# Substitutions in a nanobody against a Halomonadaceae cupin

The target is a cupin from Halomonadaceae.

Target sequence: MSMPQPERLHLDSDAATGYPNSPLPVLVYRQVLDISNAEERADAFESMFKRHGWPPAWRYHLYDFDHFHSTAHEALGIFRGQARARLGGPNGQELMLYPGDVLVLPAGVGHASLEADDDFCMVGAYPPDQKPEIERGDPAQLAAAKARVAAVALPEDSPAGGSLAELWREDS

Starting nanobody, numbered sequentially along the chain: EVQLVESGGGLVQAGESLRLSCAASGSDISKDSVGWYRQPPGKQREGVAAILDNGMTIYAESVKGRFAISKANAKNTVYLQMNSLRPEDTAVYYCKVHTRSGNYWGQGTQVTVSS

Modelled complex:
């Protein structure tokens, strides 16, 4: 299946809450799998991410507190259930996540679950050698967090396929 | 059939420690993410700690530095070591496993911390 163009969400740094976010957009791919079985969707996401150079790391839910990773870009493949998420920290934007969706979160972007099905689950993956830490917003640490975000290497390919350099260069 | 059995709860004094166990059957927790959740009296269930299928650990801010989650893969068991307990840690504690086929909860174990 050819991959549709992702939606782009831009999330500015939030000094009041200490969420660096990113000059790079979050990429949102909607319903990229024609698979109805949740286990098959999970396998397909793991295979997809691995094939595009994002080794899958885990299967878990989205945490119910705002957090970010200043040291790693993150791929999320929703394989079971739905969730209402917030991106960009406490003052960020809400969106619904459905099975078959893929999110690519640039390093620094806040994210949290506001509400989720009990059976909600997703595949998480990171580029090789990028290791996330769970970080909360802290205005006093914002400058250091932004510096770490700026230093994270850009992967060659999107976890969903295609050149990430082109997808993240959309306006440049 | 996936089954999870929590144990190790009880009544303790503030400042004391407890170790909760979550013994799994019907799944291999070395390949699954497992979380501990708690439901304080009159409140909604909240996440406490998790150990993901890749070994990464996550803690709620309120317990960070006091609680430690670990796995014993040979025993198919996840532990929650709870140190420096406070009255606000009083809750029913549940474990939850995220498997390929579904998410499964244990029945819970009561922890009560008196002042």
């Amino acid at each position: 299946m050819s991959m549709p163009q992702p939606e782009r969400l831009h999330l500015d740094s939030d000094a009041a809450t200490g969420y660096p976010n990113s000059p790079l957009p979050v990429l949102v791919y909607r319903q990229v799998l024609d698979i109805s079985n949740a286990e098959e969707r999970a396998d397909a996401f793991e295979s997809m991410f691995k094939r595009h150079g994002w080794p899958p790391a885990w299967r878990y839910h989205l945490y119910d507190f705002d957090h970010f990773h200043s040291t790693a870009h993150e791929a999320l493949g929703i394989f079971r259930g739905q969730a209402r998420a917030r991106l960009g920290g406490p003052n960020g934007q809400e969106l619904m996540l459905y099975p078959g969706d893929v999110l690519v979160l640039p390093a620094g972007v806040g994210h949290a679950s506001l509400e989720a099905d009990d059976d909600f689950c997703m595949v998480g993956a990171y580029p090789p050698d990028q290791k996330p830490e769970i970080e909360r917003g802290d205005p006093a640490q914002l400058a250091a967090a932004k510096a770490r975000v700026a230093a994270v290497a850009l992967p060659e390919d999107s976890p969903a396929g295609g050149s990430l350099a082109e997808l993240w260069r959309e306006d440049s | 059939e996936v089954q999870l059995v929590e144990s190790g709860g009880g009544l303790v004094q503030a400042g004391e420690s407890l170790r909760l166990s979550c013994a799994a059957s019907g799944s291999d927790i070395s390949k699954d993410s497992v979380g501990w959740y708690r439901q304080p009296p009159g409140k909604q269930r909240e996440g406490v700690a998790a150990i993901l299928d890749n070994g990464m650990t996550i803690y709620a801010e309120s317990v960070k530095g006091r609680f430690a989650i670990s796995k014993a893969n040979a025993k198919n068991t996840v532990y929650l070591q709870m140190n420096s307990l406070r009255p606000e840690d009083t809750a029913v504690y549940y474990c939850k496993v995220h498997t390929r086929s579904g998410n499964y909860w244990g029945q819970g174990t009561q922890v009560t911390v008196s002042s």

All structures and binding outcomes here are computed predictions, with no measured affinities behind them.

## 1. D53->F

Binder D53, in CDR2, lies against target W58 and hydrogen-bonds to the backbone of target R59. With phenylalanine here, the modelled interaction gets much weaker, and the starting nanobody remains the parent sequence. No reliable binding geometry emerges, but the ring cannot form that hydrogen bond, which probably contributes.

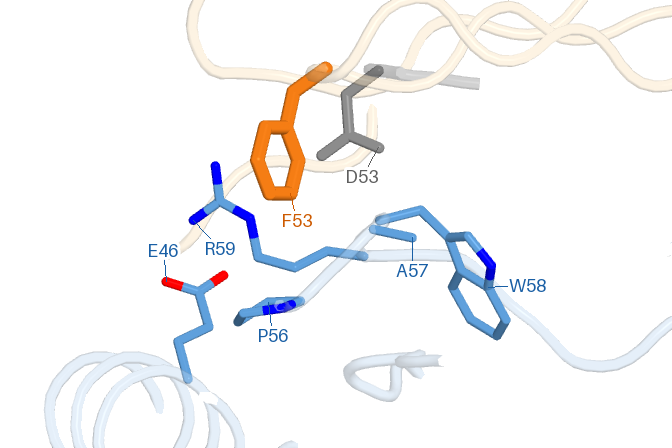
D53->F near target W58 and R59, with the old side chain gray, the new one orange and target residues blue. These views use one predicted model apiece and draw its polar contacts as dashes; a bond that most other predictions lack is treated as absent in the text.

## 2. S33->T

In the binder's CDR1, S33 hydrogen-bonds to the target's R59 backbone and touches its Y60. Threonine weakens the modelled interaction and is dropped. The resulting complex is too uncertain to show contacts. Since the hydroxyl survives, the added methyl may be crowding a tight site.

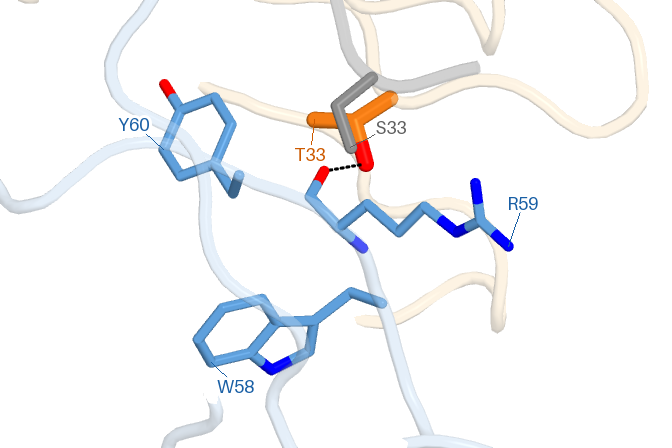
S33->T beside target W58, R59 and Y60.

## 3. L52->D

L52 of CDR2 rests on target W58 and Y60. The modelled interaction becomes far weaker with aspartate, so leucine stays. The variant cannot be placed confidently; a likely cause is the cost of burying a charge against aromatic rings.

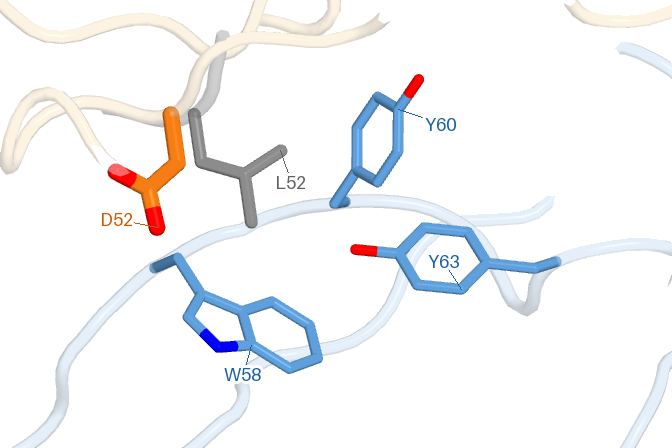
L52->D, overlaid on the parent's pose, with target W58, Y60 and Y63.

## 4. N103->E

N103, in CDR3, hydrogen-bonds to target R80 and the target backbone at D118, D119 and F120, also leaning on D119. Glutamate makes the modelled interaction much weaker and is discarded. Its contacts are uncertain, but a longer, charged side chain that cannot donate hydrogen bonds plausibly suits this acidic loop poorly.

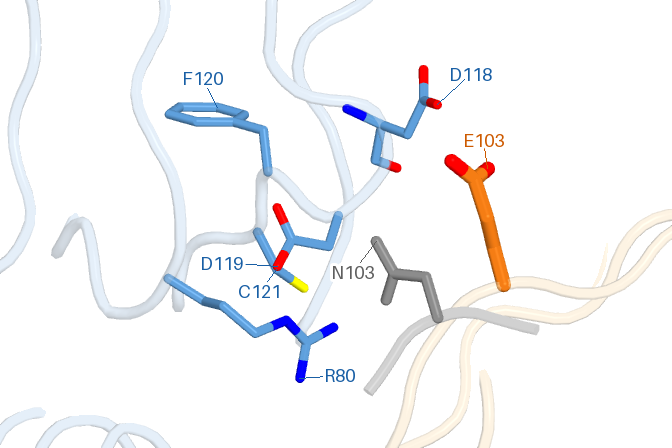
N103->E with target R80 and D118 through C121.

## 5. D53->N

Binder D53, which touches target W58 and bonds to the R59 backbone, becomes its amide counterpart. The modelled interaction gets stronger, and N53 enters the parent sequence. It makes the same contacts, so the gain may come from keeping the shape and hydrogen bond without having to strip water from a charge.

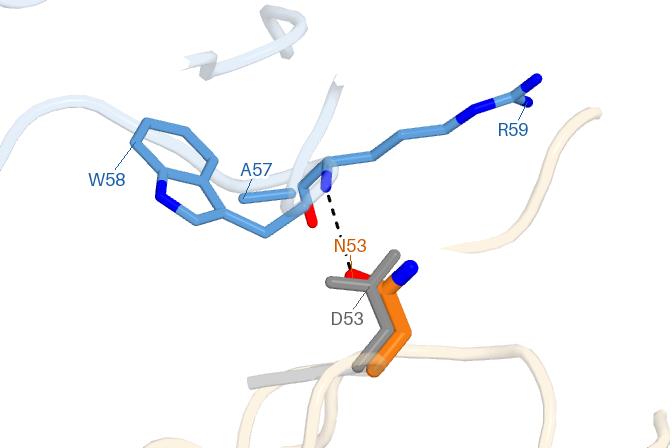
D53->N beside target A57, W58 and R59.

## 6. N53->Y + S101->K

Binder N53 meets target W58 and the R59 backbone, while S101 of CDR3 only grazes target E39 and R80. Together, the substitutions leave the modelled interaction far weaker, and neither is kept. With no dependable structure, this round cannot separate a bulky ring at 53 from a new charge at 101.

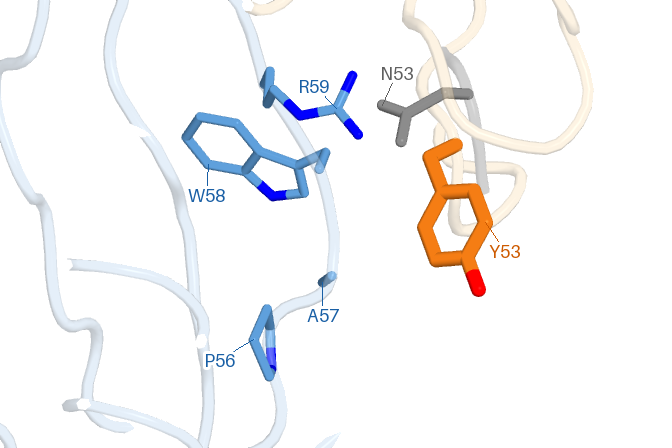
N53->Y with target P56 through R59.

## 7. H98->F

H98, in CDR3, sits against target Y60 and C121. With phenylalanine the modelled interaction gets much stronger, and F98 joins the parent sequence. The new ring keeps both contacts and also reaches target H61. This patch seems to prefer a large nonpolar face to a polar imidazole.

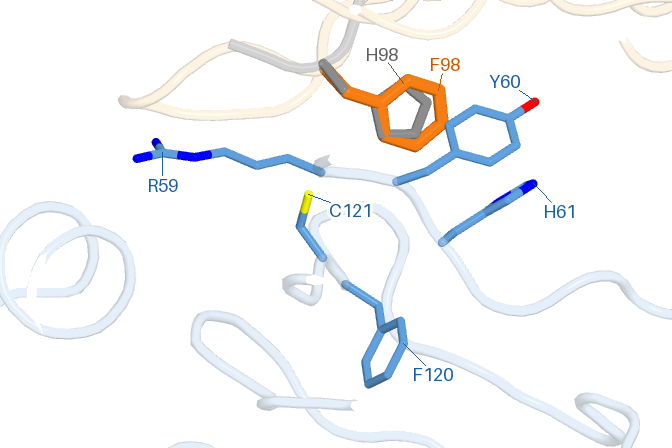
H98->F among target Y60, H61 and C121.

## 8. F98->V + R100->D

Binder F98 covers target Y60, H61 and C121. Its CDR3 neighbor R100 forms salt bridges with target E39 and D43, lies near the like-charged target R59, and bonds through its backbone to target R80. The pair greatly weakens the modelled interaction and is rejected.

V98 reaches only target Y60. D100 trades the old salt bridges for one with target R59, and binder K96 loses its bridge to target D118. Reduced packing is a plausible cause, though either substitution could contribute.

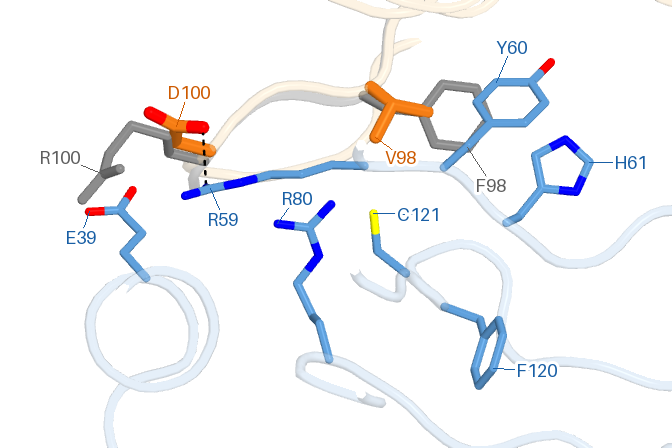
F98->V + R100->D with target E39, R59, Y60, H61 and C121.

## 9. I58->V

At the end of CDR2, I58 touches target Y60, Y63 and I134. The modelled interaction is about the same with valine, and the parent sequence keeps isoleucine. V58 retains target Y63 and I134 but misses Y60, suggesting that this particular contact adds little.

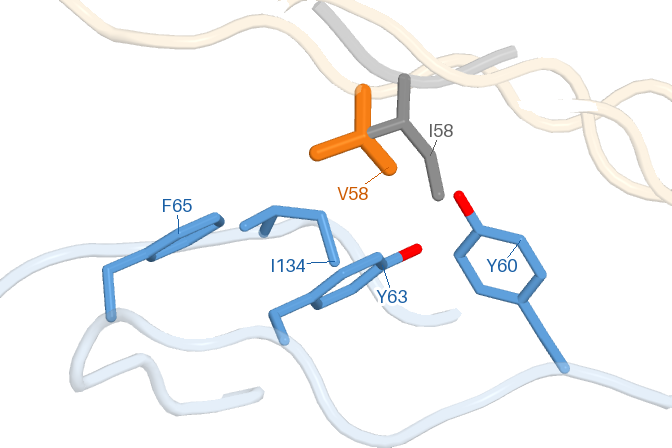
I58->V near target Y60, Y63 and I134.

## 10. S33->L

Leucine replaces binder S33, which bonds to the target's R59 backbone beside Y60. A much weaker modelled interaction results, so serine stays. No trustworthy complex is predicted. Leucine adds bulk and removes the hydroxyl, which may explain why it fares worse than threonine.

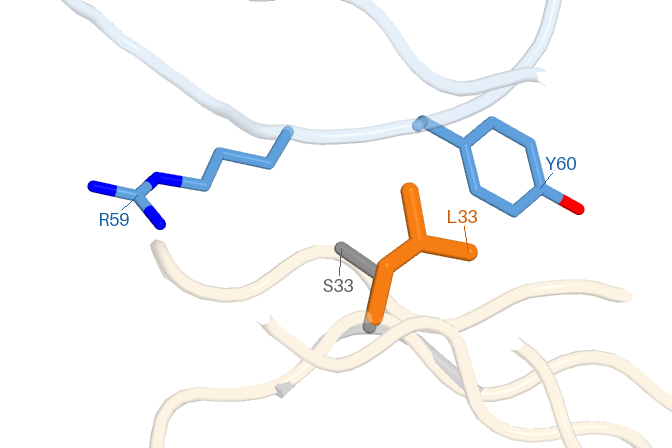
S33->L, overlaid on the parent's pose, with target R59 and Y60.

## 11. N53->Y

Tyrosine, now alone, replaces binder N53 against target W58 and the R59 backbone. The modelled interaction gets far weaker, and asparagine is retained. Y53 still touches W58 but loses the hydrogen bond. Binder N54 gains a backbone bond to target A57, while binder Y37 loses its bond to target Y60. This substitution could account for round 6 and, with round 1, suggests that the site needs a compact polar group.

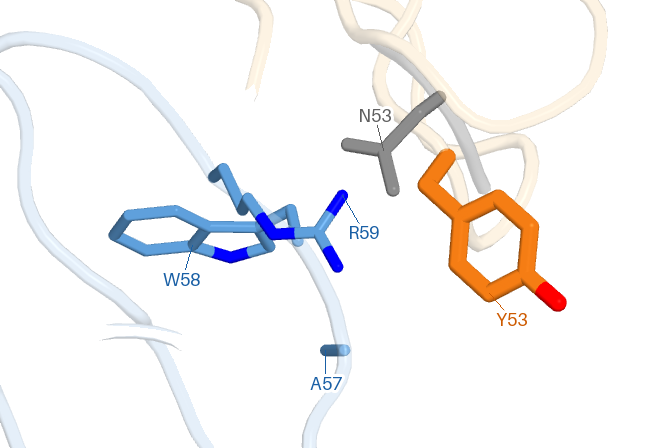
N53->Y beside target A57, W58 and R59.

## 12. N103->I

Binder N103 ties target R80 to the target backbone from D118 to F120. Isoleucine sharply weakens the modelled interaction and is not carried forward. It merely rests on D119, and the bonds from binder K96 to the target D118 side chain and from binder T99 to target R80 also disappear. As with glutamate, the likely problem is losing an amide that both donates and accepts hydrogen bonds.

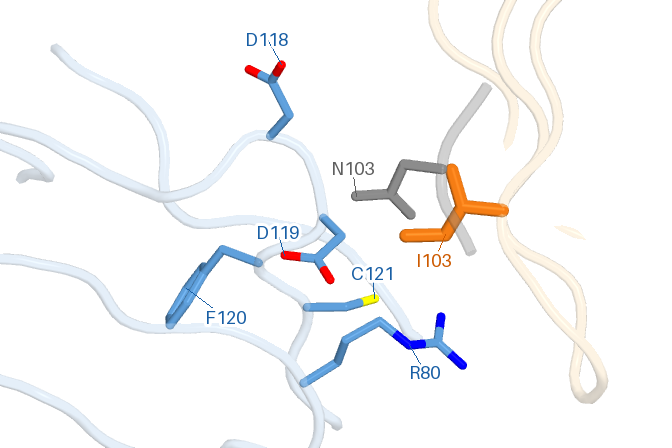
N103->I with target R80, D118, D119 and F120.

## 13. F98->V

The only change is at binder F98, whose ring spans target Y60, H61 and C121. The modelled interaction becomes much weaker, leaving the parent sequence unchanged. Valine touches only Y60; binder K96 lets go of target D118, and binder N103 loses its bond to target D119. Valine appears too short for the site. It suffices to explain round 8, leaving the effect of R100->D unknown.

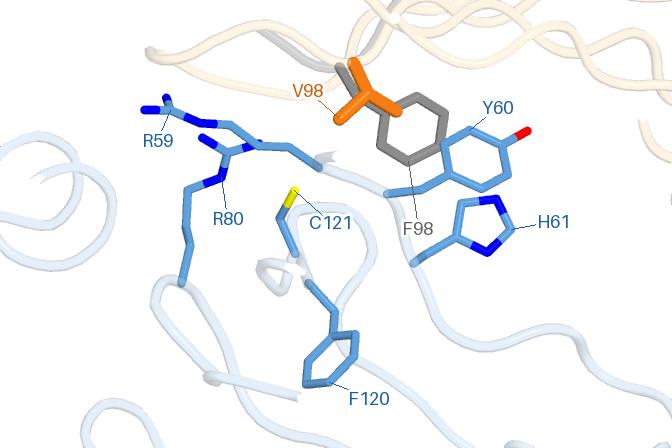
F98->V among target Y60, H61 and C121.

## 14. L52->I + T99->S

Binder L52 lies on target W58 and Y60, and T99 of CDR3 bonds through its backbone to target R80. With both replaced, the modelled interaction is far weaker, and the pair is dropped. Both positions keep their contacts, and binder W105 gains packing against target D118, but binder Y37 and I58 lose their links to target Y60. Altered branching at 52 might disturb that ring's surroundings, though this round isolates neither change.

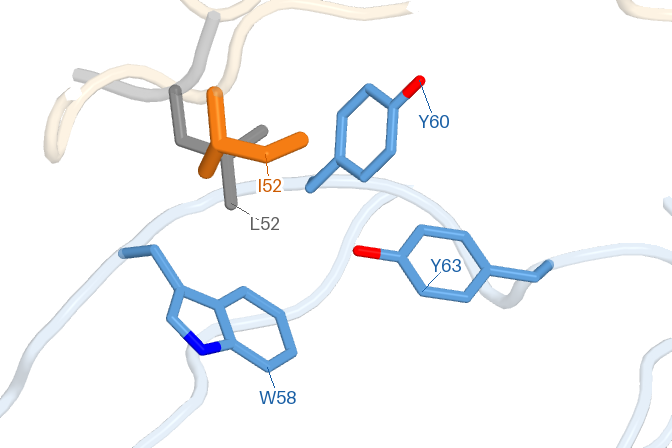
L52->I beside target W58, Y60 and Y63.

## 15. L52->Y + G102->I

Binder L52 contacts target W58 and Y60, whereas G102 of CDR3 just brushes target R80. The modelled interaction gets much weaker, and neither substitution is adopted. Y52 keeps both contacts and adds packing and a hydrogen bond with target Y63, while I102 remains marginal. Among other shifts, binder I58 leaves target Y60 and binder N103 stops packing against target D119. These mixed changes do not clearly explain the loss.

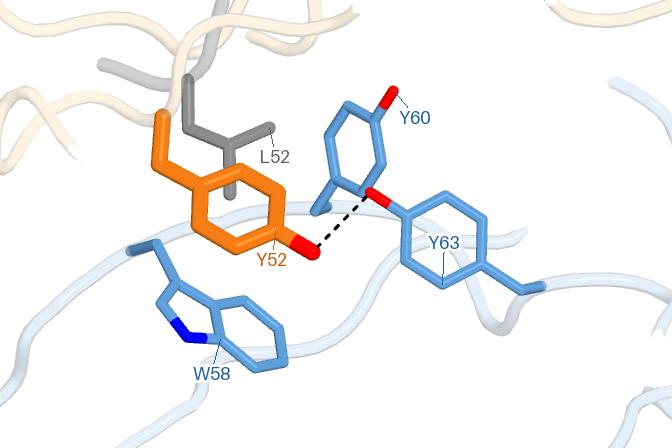
L52->Y with target W58, Y60 and Y63.

## 16. F98->L

Leucine takes the place of binder F98 against target Y60, H61 and C121. This weakens the modelled interaction, so phenylalanine stays. L98 reaches the same residues, although binder I58 loses touch with Y60. The penalty is smaller than with valine, suggesting that reach helps and a flat ring fits better still.

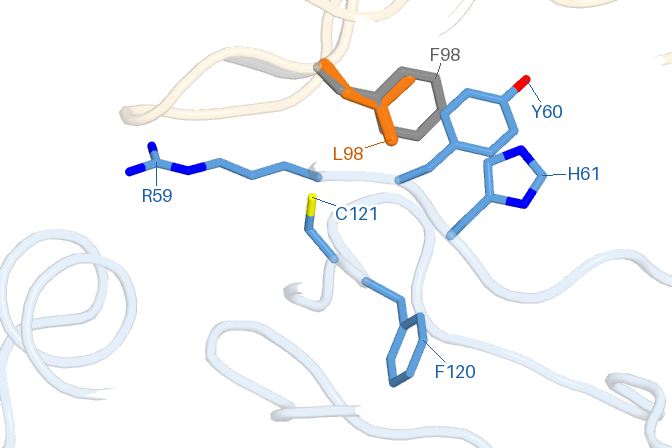
F98->L near target Y60, H61 and C121.

## 17. T99->S

Binder T99, whose backbone bonds to target R80, now changes alone. The modelled interaction holds roughly steady, and the parent sequence keeps threonine. Serine preserves the bond, as expected for a main-chain contact. This points to L52->I as the likely source of the loss in round 14.

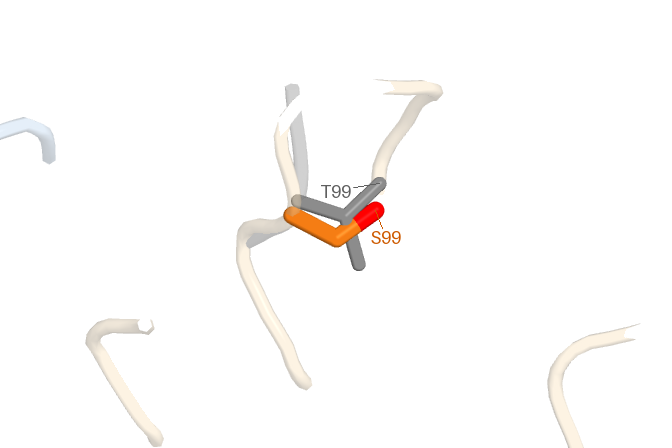
A close-up of T99->S in the binder.

## 18. M56->W + R100->G

M56 of CDR2 scarcely reaches target W58 and Y63. Binder R100 pairs with target E39 and D43, close to the target's positive R59. The modelled interaction gets stronger, and both substitutions enter the parent sequence.

W56 spreads across target W58, Y126, K131 and P132, while binder I58 loses contact with target Y60. G100 gives up the salt bridges but keeps the backbone bond to target R80. Broader packing, relief of charge repulsion, or both may be responsible; neither change is tested alone.

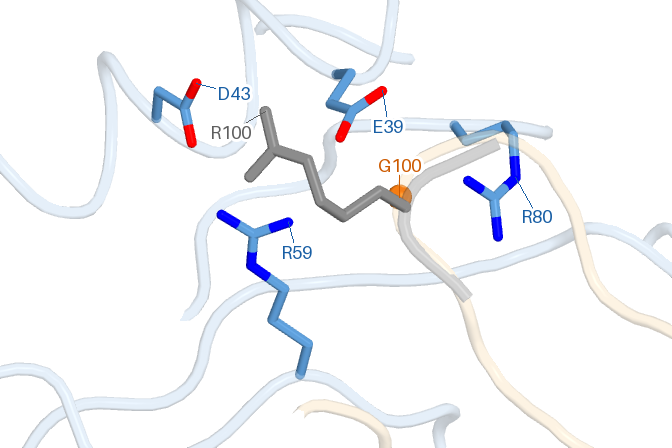
R100->G with target E39, D43, R59 and R80.

## The resulting design and what the target favors

The best design carries D53->N + M56->W + H98->F + R100->G. Its interface is confidently predicted, and its modelled interaction is much stronger than the starting nanobody's.

Final sequence: EVQLVESGGGLVQAGESLRLSCAASGSDISKDSVGWYRQPPGKQREGVAAILNNGWTIYAESVKGRFAISKANAKNTVYLQMNSLRPEDTAVYYCKVFTGSGNYWGQGTQVTVSS

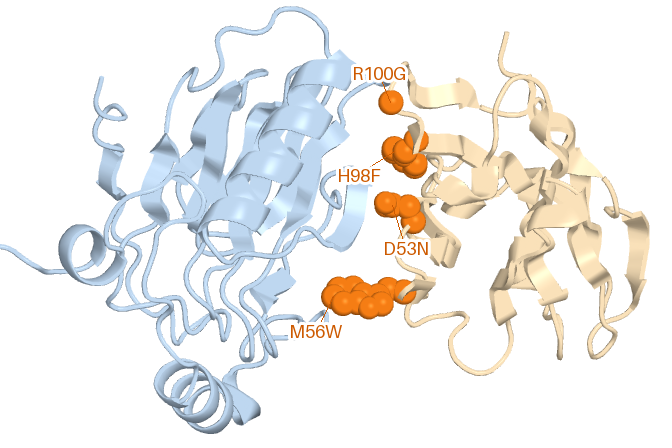
The final complex, with the target pale blue, the binder pale orange and side chains that differ from the start as orange spheres.

The predictions favor a binder that covers target W58, Y60, H61 and C121 with well-fitted nonpolar groups, notably leucine at 52 and phenylalanine at 98. Around these, they favor compact, neutral side chains that hydrogen-bond to the target backbone: serine at 33 and asparagine at 53 and 103. Binder Y37 bonds to target Y60 and H61, and binder K96 and W105 engage target D118, though none of these is varied. Tryptophan at 56 and glycine at 100 are favored as a pair, and positions 58 and 99 tolerate slightly smaller residues.

The predictions argue against added bulk at binder position 33, aromatic rings at 53, charge and probably altered branching at 52, smaller aliphatic residues at 98, and loss of the amide at 103. Against this cupin, they reward close shape matching that leaves the hydrogen bonds to the target backbone intact.